The target was a DUF4404 family protein.

Target sequence: MQEPSSKGEEPDPQVAKDIEELARRLREAEHLEPEVREEAADLLGDLTQALHPPEPHTEELAESTAQLVRAVSDQHEPGLIEAAKERLEEVVIKAETKAPVATDIVLRLIDVLAGIGI

Starting nanobody, numbered sequentially along the chain: QVQLVESGGGSVQAGGSLRLSCAASGSNSRPLLMGWYRQAPGKQRELVAAILKSGRTDYADFVKGRFTISRDNAKNTVYLQMNSLKPEDTAVYYCKARALSSRRGSRLYTYWGQGTQVTVSS

Modelled complex:
Amino acid sequence: MQEPSSKGEEPDPQVAKDIEELARRLREAEHLEPEVREEAADLLGDLTQALHPPEPHTEELAESTAQLVRAVSDQHEPGLIEAAKERLEEVVIKAETKAPVATDIVLRLIDVLAGIGI
Amino acid sequence: QVQLVESGGGSVQAGGSLRLSCAASGSNSRPLLMGWYRQAPGKQRELVAAILKSGRTDYADFVKGRFTISRDNAKNTVYLQMNSLKPEDTAVYYCKARALSSRRGSRLYTYWGQGTQVTVSS
């Protein structure tokens, strides 16, 4: 028997778990400066706290953030990293008036990564 | 801690242009997002345009194509080039910034300018 689609269920608890795991992996990403990886990982932790309760922009911010951080942590091609950054920036600037706490966290994360050329 | 000073407002006839400027001042301020809002009498303040430190922009639907936001990160200054102005654009225009303070804390703060009047006559 199949369950009906969960149309009204907006953050998947898995999103927060994915971000927490990504924060852990980021702390171990030796290709990044220690200050950068620690600050970025702390911000990911803050983001998981800001997901609850869910709002449409907040989940989109979390998913786009995870895509960027994963691309950076896994040392993807620069073009793929830039595409993920552009996607995140599009989401964050549109969400700024509606999800200010999550937006602050994401803006700070973008700034941290910009400090190392991303 | 961060102070925002708008300039460039004034009166023009419909179809005219104005260029607004907003300089963010403050020791070691780093505005990560800047933007312009406007408020006409009896209306709520509304977004006009926003720009990230990277240069990515977003525009309200009603001004897209007529206005251009830009920024000079070295001067922490944002500009709004307003072309093809309409009487409906008459409002007080406010600069907004979300910036890190010089404190240790991890939070961004929102700062607003005092506003500059734009009046477009028919």

All structures and outcomes here were computed, not measured.

Round 1 made the edit p.Leu108Tyr, which sharply decreased the nanobody's predicted affinity. Leu108, in CDR3, had rested against the target's helical residues Asp104, Leu107 and Arg108. With tyrosine, the binder could not be placed reliably, perhaps because a broad ring suited this spot less than a compact aliphatic side chain.

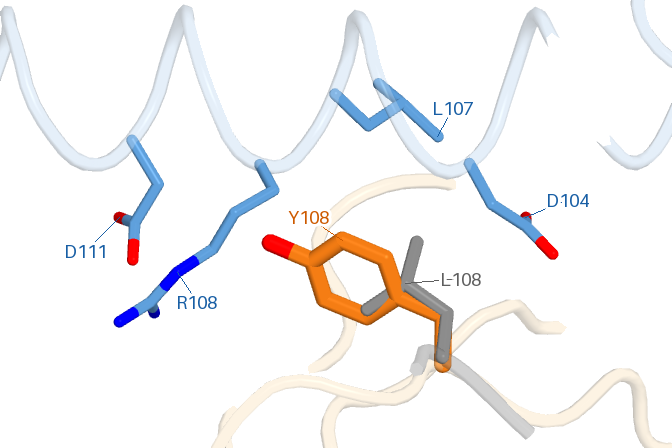
The p.Leu108Tyr edit, with the old side chain in gray, the new one in orange, and target Asp104, Leu107, Arg108 and Asp111 in blue. Each close-up shows one of several predicted models, with close polar atoms joined by dashes; a bond that most other predictions lack is treated as absent in the text.

In round 2, p.Leu52Val + p.Asp58Ser in CDR2 appeared to disfavor modelled binding. Val52 kept leucine's contacts with target Glu89 and Ile93, while Ser58 kept Ile93 but lost Lys94. Binder Ala50 also lost its packing against target Ile93, as did binder Arg98 against Glu96. The smaller side chains may have loosened the fit, though neither edit was tested alone.

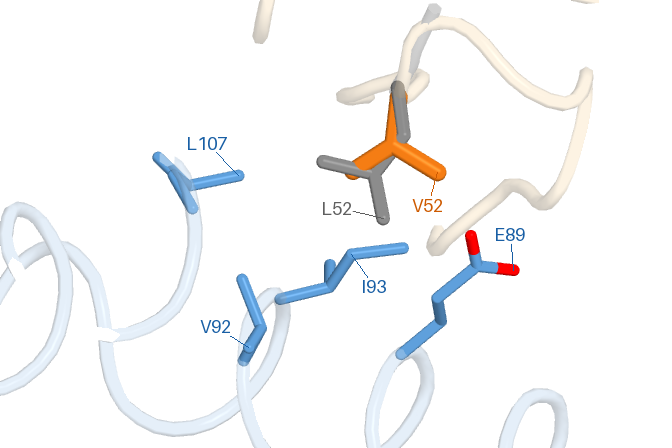
The p.Leu52Val edit beside target Glu89, Val92, Ile93 and Leu107.

Round 3 tried p.Arg98Tyr, and the computed verdict was a badly impaired binder. Arg98, in CDR3, had lain against target Glu96 and formed a salt bridge with Asp104. The variant had no convincing binding mode, suggesting that this acidic patch needed a positive partner.

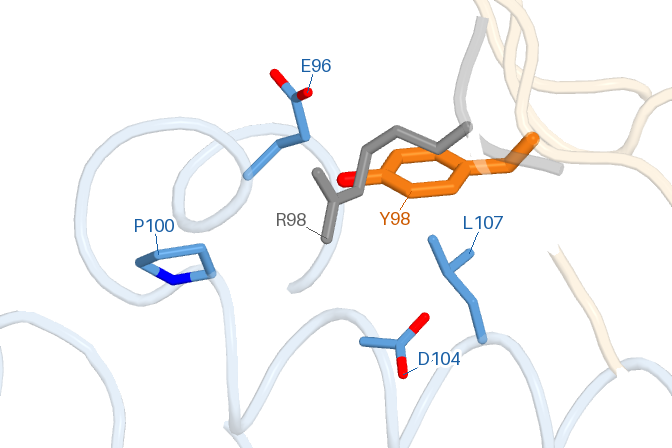
The p.Arg98Tyr edit with target Glu96, Pro100, Asp104 and Leu107.

Swapping in p.Leu108His in round 4 left a much weaker predicted binder. No dependable arrangement replaced leucine's contacts with target Asp104, Leu107 and Arg108. A polar ring was probably a poor match for Leu107 and the hydrocarbon stretch of Arg108.

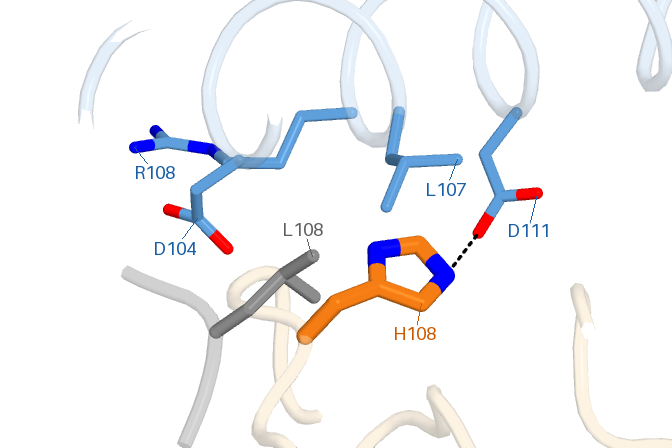
The p.Leu108His edit among target Asp104, Leu107, Arg108 and Asp111.

In round 5, p.Arg56Ile in CDR2 increased predicted affinity. Isoleucine preserved the packing against target Glu89 and Glu90 while giving up arginine's salt bridge to Glu89. A less flexible side chain may have covered the glutamates' carbon stems at lower cost. The edit was carried forward into the best design so far.

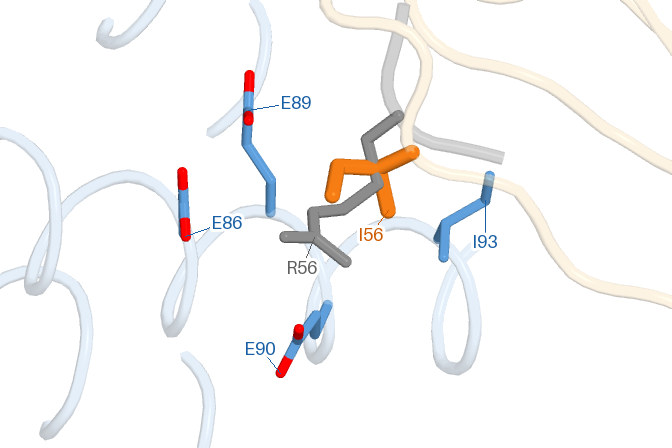
The p.Arg56Ile edit near target Glu86, Glu89, Glu90 and Ile93.

Added on its own to that design, p.Ala50Trp in round 6 appeared to strongly disfavor modelled binding. Ala50, in CDR2, had set its methyl group against target Ile93. Tryptophan yielded no trustworthy complex, most likely for lack of room.

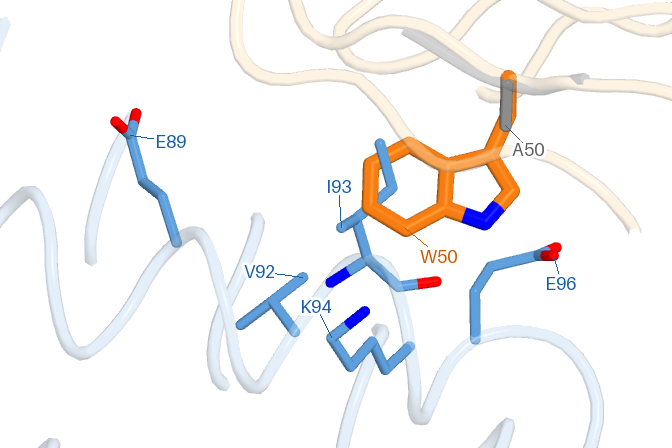
The p.Ala50Trp variant overlaid on the earlier design's pose, with target Glu89, Val92, Ile93, Lys94 and Glu96.

For round 7's p.Ala50Phe, the prediction was a severely impaired binder. Alanine's contact with target Ile93 again gave way to an uncertain placement. Both aromatic replacements offered hydrophobic surface, so size was the likelier problem.

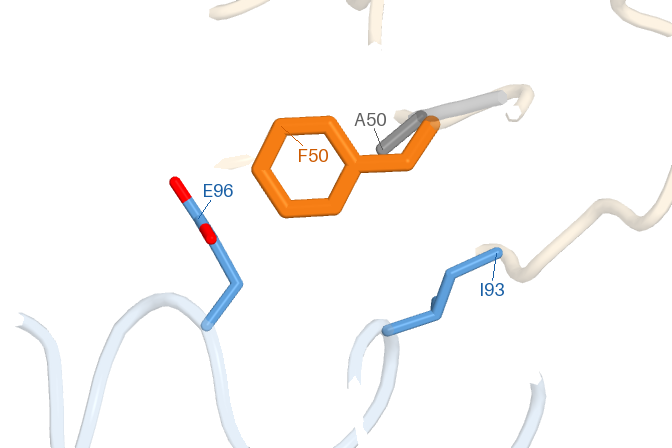
The p.Ala50Phe edit next to target Ile93 and Glu96.

Introducing p.Leu52Thr in round 8 left a nanobody expected to bind more weakly. Threonine still met target Glu89 and Ile93 and added a hydrogen bond to Glu89. Elsewhere, binder Leu33 gained contact with target Ile93, but binder Arg98 lost a salt bridge to Glu96 present in the best design so far. Like valine, short, branched threonine may have filled the space less well than leucine.

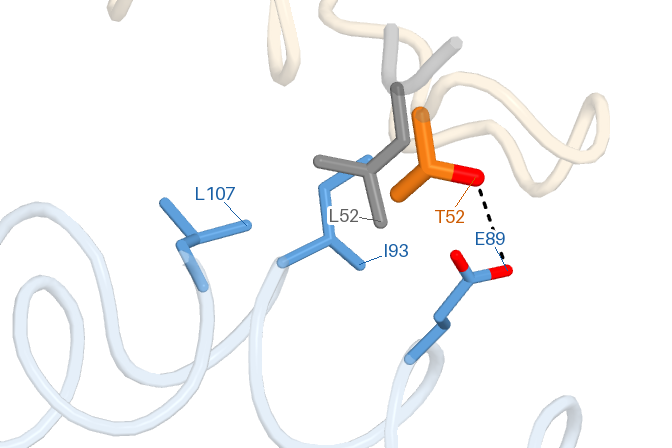
The p.Leu52Thr edit beside target Glu89, Ile93 and Leu107.

In round 9, p.Leu52Arg greatly lowered computed affinity. Where leucine had nestled against target Glu89 and Ile93, arginine produced no reliable docking. Although it might have paired with the glutamate, its length and charge probably fitted badly beside the isoleucine.

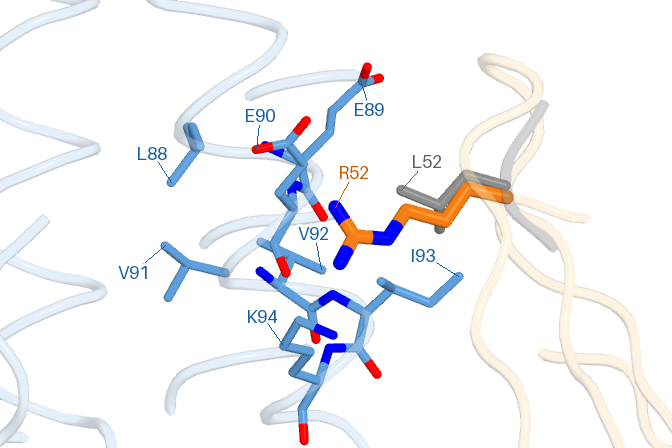
The p.Leu52Arg variant overlaid on the earlier design's pose, with target residues Leu88 through Lys94.

Taken together, p.Ile56Arg + p.Leu108Asp in round 10 appeared to weigh heavily against predicted binding. The restored Arg56 touched target Glu89, Glu90 and also Ile93, but Asp108 held none of leucine's contacts. New interactions elsewhere, including a salt bridge from binder Arg107 to target Asp46, did not compensate. Aspartate plausibly suffered from lost hydrophobic surface and repulsion by target Asp104, though the pair also undid an earlier gain.

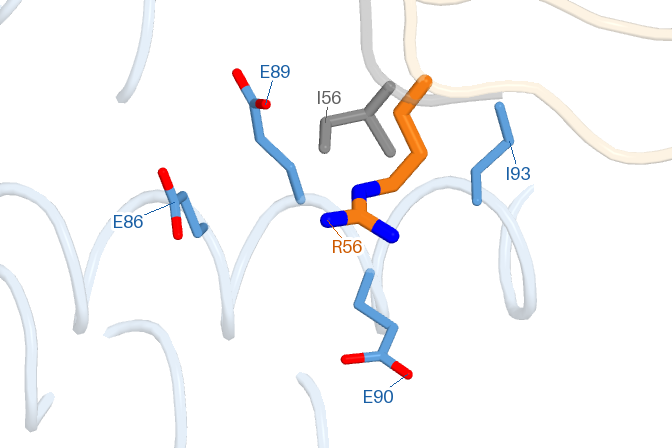
The p.Ile56Arg edit near target Glu86, Glu89, Glu90 and Ile93.

Round 11 brought p.Ser29Leu + p.Arg104Pro, and the computed verdict was a roughly equivalent binder. Position 29, in CDR1, had no lasting contact with either side chain. In CDR3, proline removed only Arg104's glancing touch on target Glu39. Little changed at the interface, and neither edit was kept.

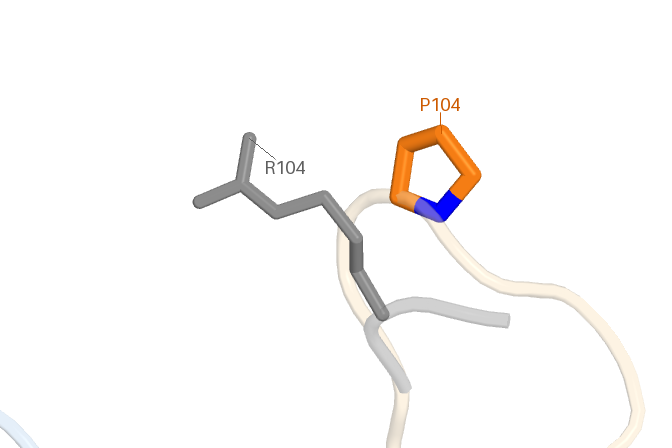
The p.Arg104Pro edit, with the old binder overlaid on the new pose and no target residue close enough to draw.

Swapping in p.Arg98Lys in round 12 made the nanobody a stronger predicted binder. Lysine retained the salt bridges to target Glu96 and Asp104 and added packing against Glu96. Its smaller charged tip may have sat more comfortably between the acids, although arginine made the same contacts in some models. Lys98 joined Ile56 in the best design so far.

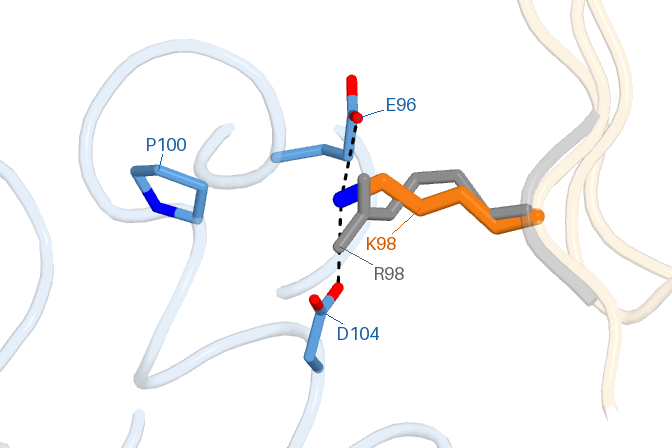
The p.Arg98Lys edit with target Glu96, Pro100 and Asp104.

In round 13, p.Lys98Arg + p.Leu108Ile decreased modelled affinity. Arginine reproduced lysine's contacts, while Ile108 stayed against target Asp104 and Leu107 but no longer reached Arg108. Isoleucine's earlier branch point may have cost that contact, but reversing the previous edit could also explain the decline.

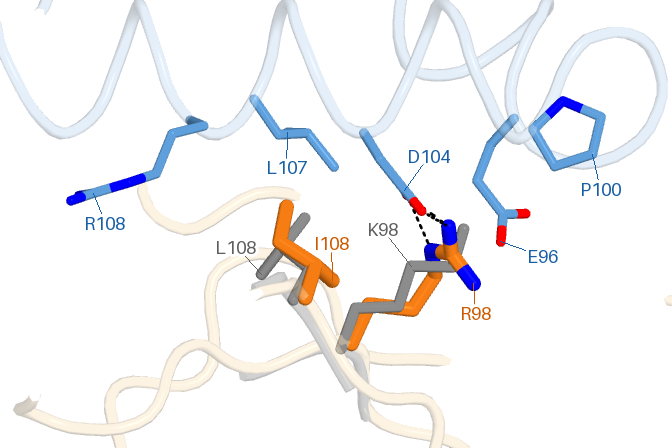
The p.Lys98Arg + p.Leu108Ile edits with target Glu96, Pro100, Asp104, Leu107 and Arg108.

As a pair, p.Leu100Pro + p.Arg107Pro in round 14 appeared to favor predicted binding. Pro100 only grazed target Asp111, where leucine had made fuller contact, while Pro107 leaned on target Arg108, where arginine had lacked a steady partner. Binder Arg104 now engaged target Asp111 through packing, a salt bridge and a hydrogen bond to its backbone. Proline restricts backbone motion, so the pair may have held CDR3 in a more suitable shape. Their separate contributions were unknown, and both were carried forward.

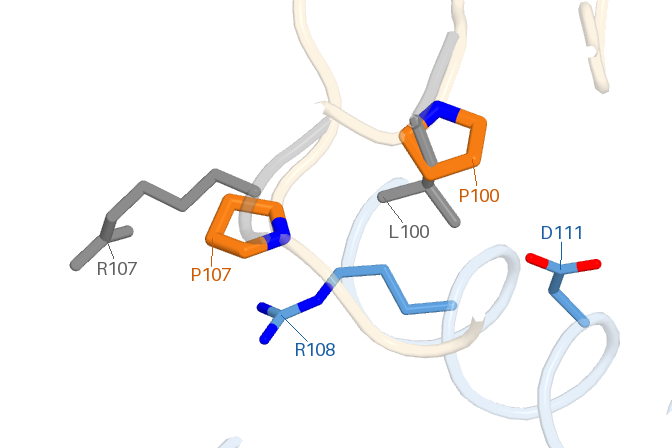
The p.Leu100Pro + p.Arg107Pro edits beside target Arg108 and Asp111.

For p.Asp58Asn in round 15, the prediction was a binder about equal to the best design so far. Asparagine kept the contacts with target Ile93 and Lys94 and added a hydrogen bond to the Ile93 backbone, while binder Leu47 reached target Thr97. The contacts did not explain the lack of benefit, and Asp58 stayed.

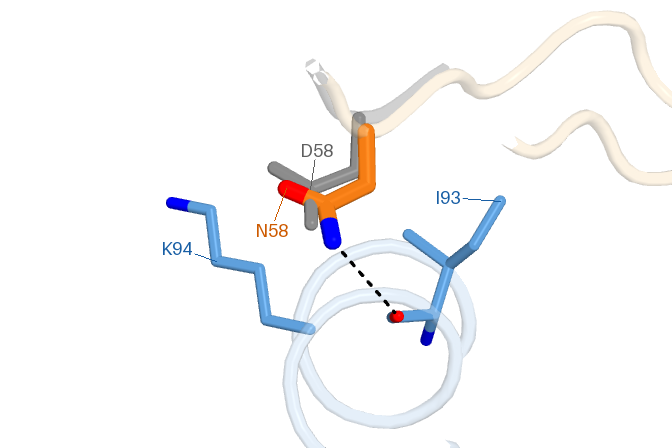
The p.Asp58Asn edit next to target Ile93 and Lys94.

Introducing p.Arg104Lys + p.Leu108Tyr in round 16 left a far weaker computed binder. Lys104 abandoned target Asp111 and Gly115 for a salt bridge with Glu35. Tyr108 kept target Leu107 and Arg108 but traded Asp104 for Asp111. Binder Leu32 gained target Ile110, yet both it and binder Arg30 lost Asp111, and binder Lys98 lost its bridge to Glu96. Tyrosine had already hurt on its own, making it a likely contributor, but lysine's share was unresolved.

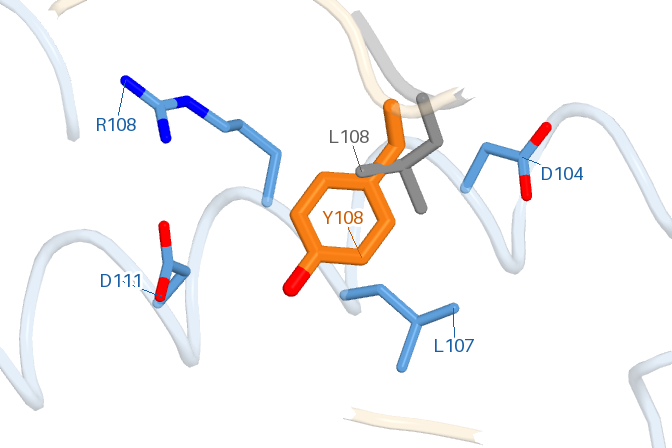
The p.Leu108Tyr edit among target Asp104, Leu107, Arg108 and Asp111.

The overall best design came from round 14 and carried p.Arg56Ile + p.Arg98Lys + p.Leu100Pro + p.Arg107Pro. It had a confidently modelled interface and was predicted to be far better than the starting nanobody.

Final sequence: QVQLVESGGGSVQAGGSLRLSCAASGSNSRPLLMGWYRQAPGKQRELVAAILKSGITDYADFVKGRFTISRDNAKNTVYLQMNSLKPEDTAVYYCKAKAPSSRRGSPLYTYWGQGTQVTVSS

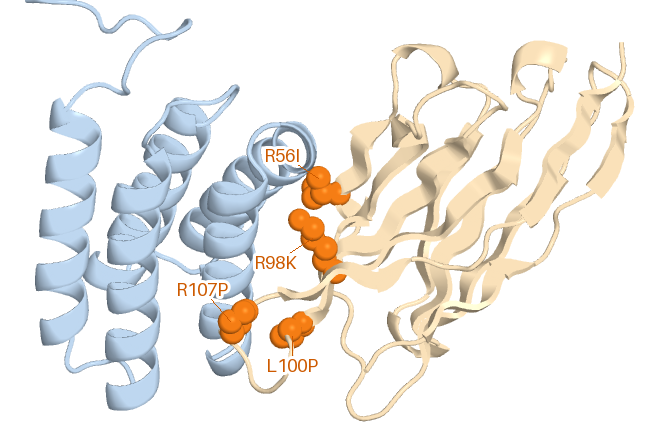
The final complex, with the target in pale blue, the binder in pale orange and side chains that differ from the start as orange spheres.

Against this helical, largely acidic surface, the predictions favored snug aliphatic packing alongside well-placed positive charges. Around target Glu89, Glu90 and Ile93, that meant small Ala50 and hydrophobic Leu52 and Ile56 in the binder, with Ser54 hydrogen bonding to Glu89 and either aspartate or asparagine at 58. Binder Lys96 paired with target Glu96, Lys98 bridged Glu96 and Asp104, and binder Arg30 and Arg104 met target Asp111. In CDR3, the preferred design combined prolines at 100 and 107 with Leu108 against target Asp104, Leu107 and Arg108.

The predictions argued against aromatic rings at binder positions 50, 98 and 108, and against threonine or arginine at 52. Every variant that replaced Leu52 or Leu108 fared worse, and extra hydrogen bonds or salt bridges were no dependable substitute for side chains that fitted.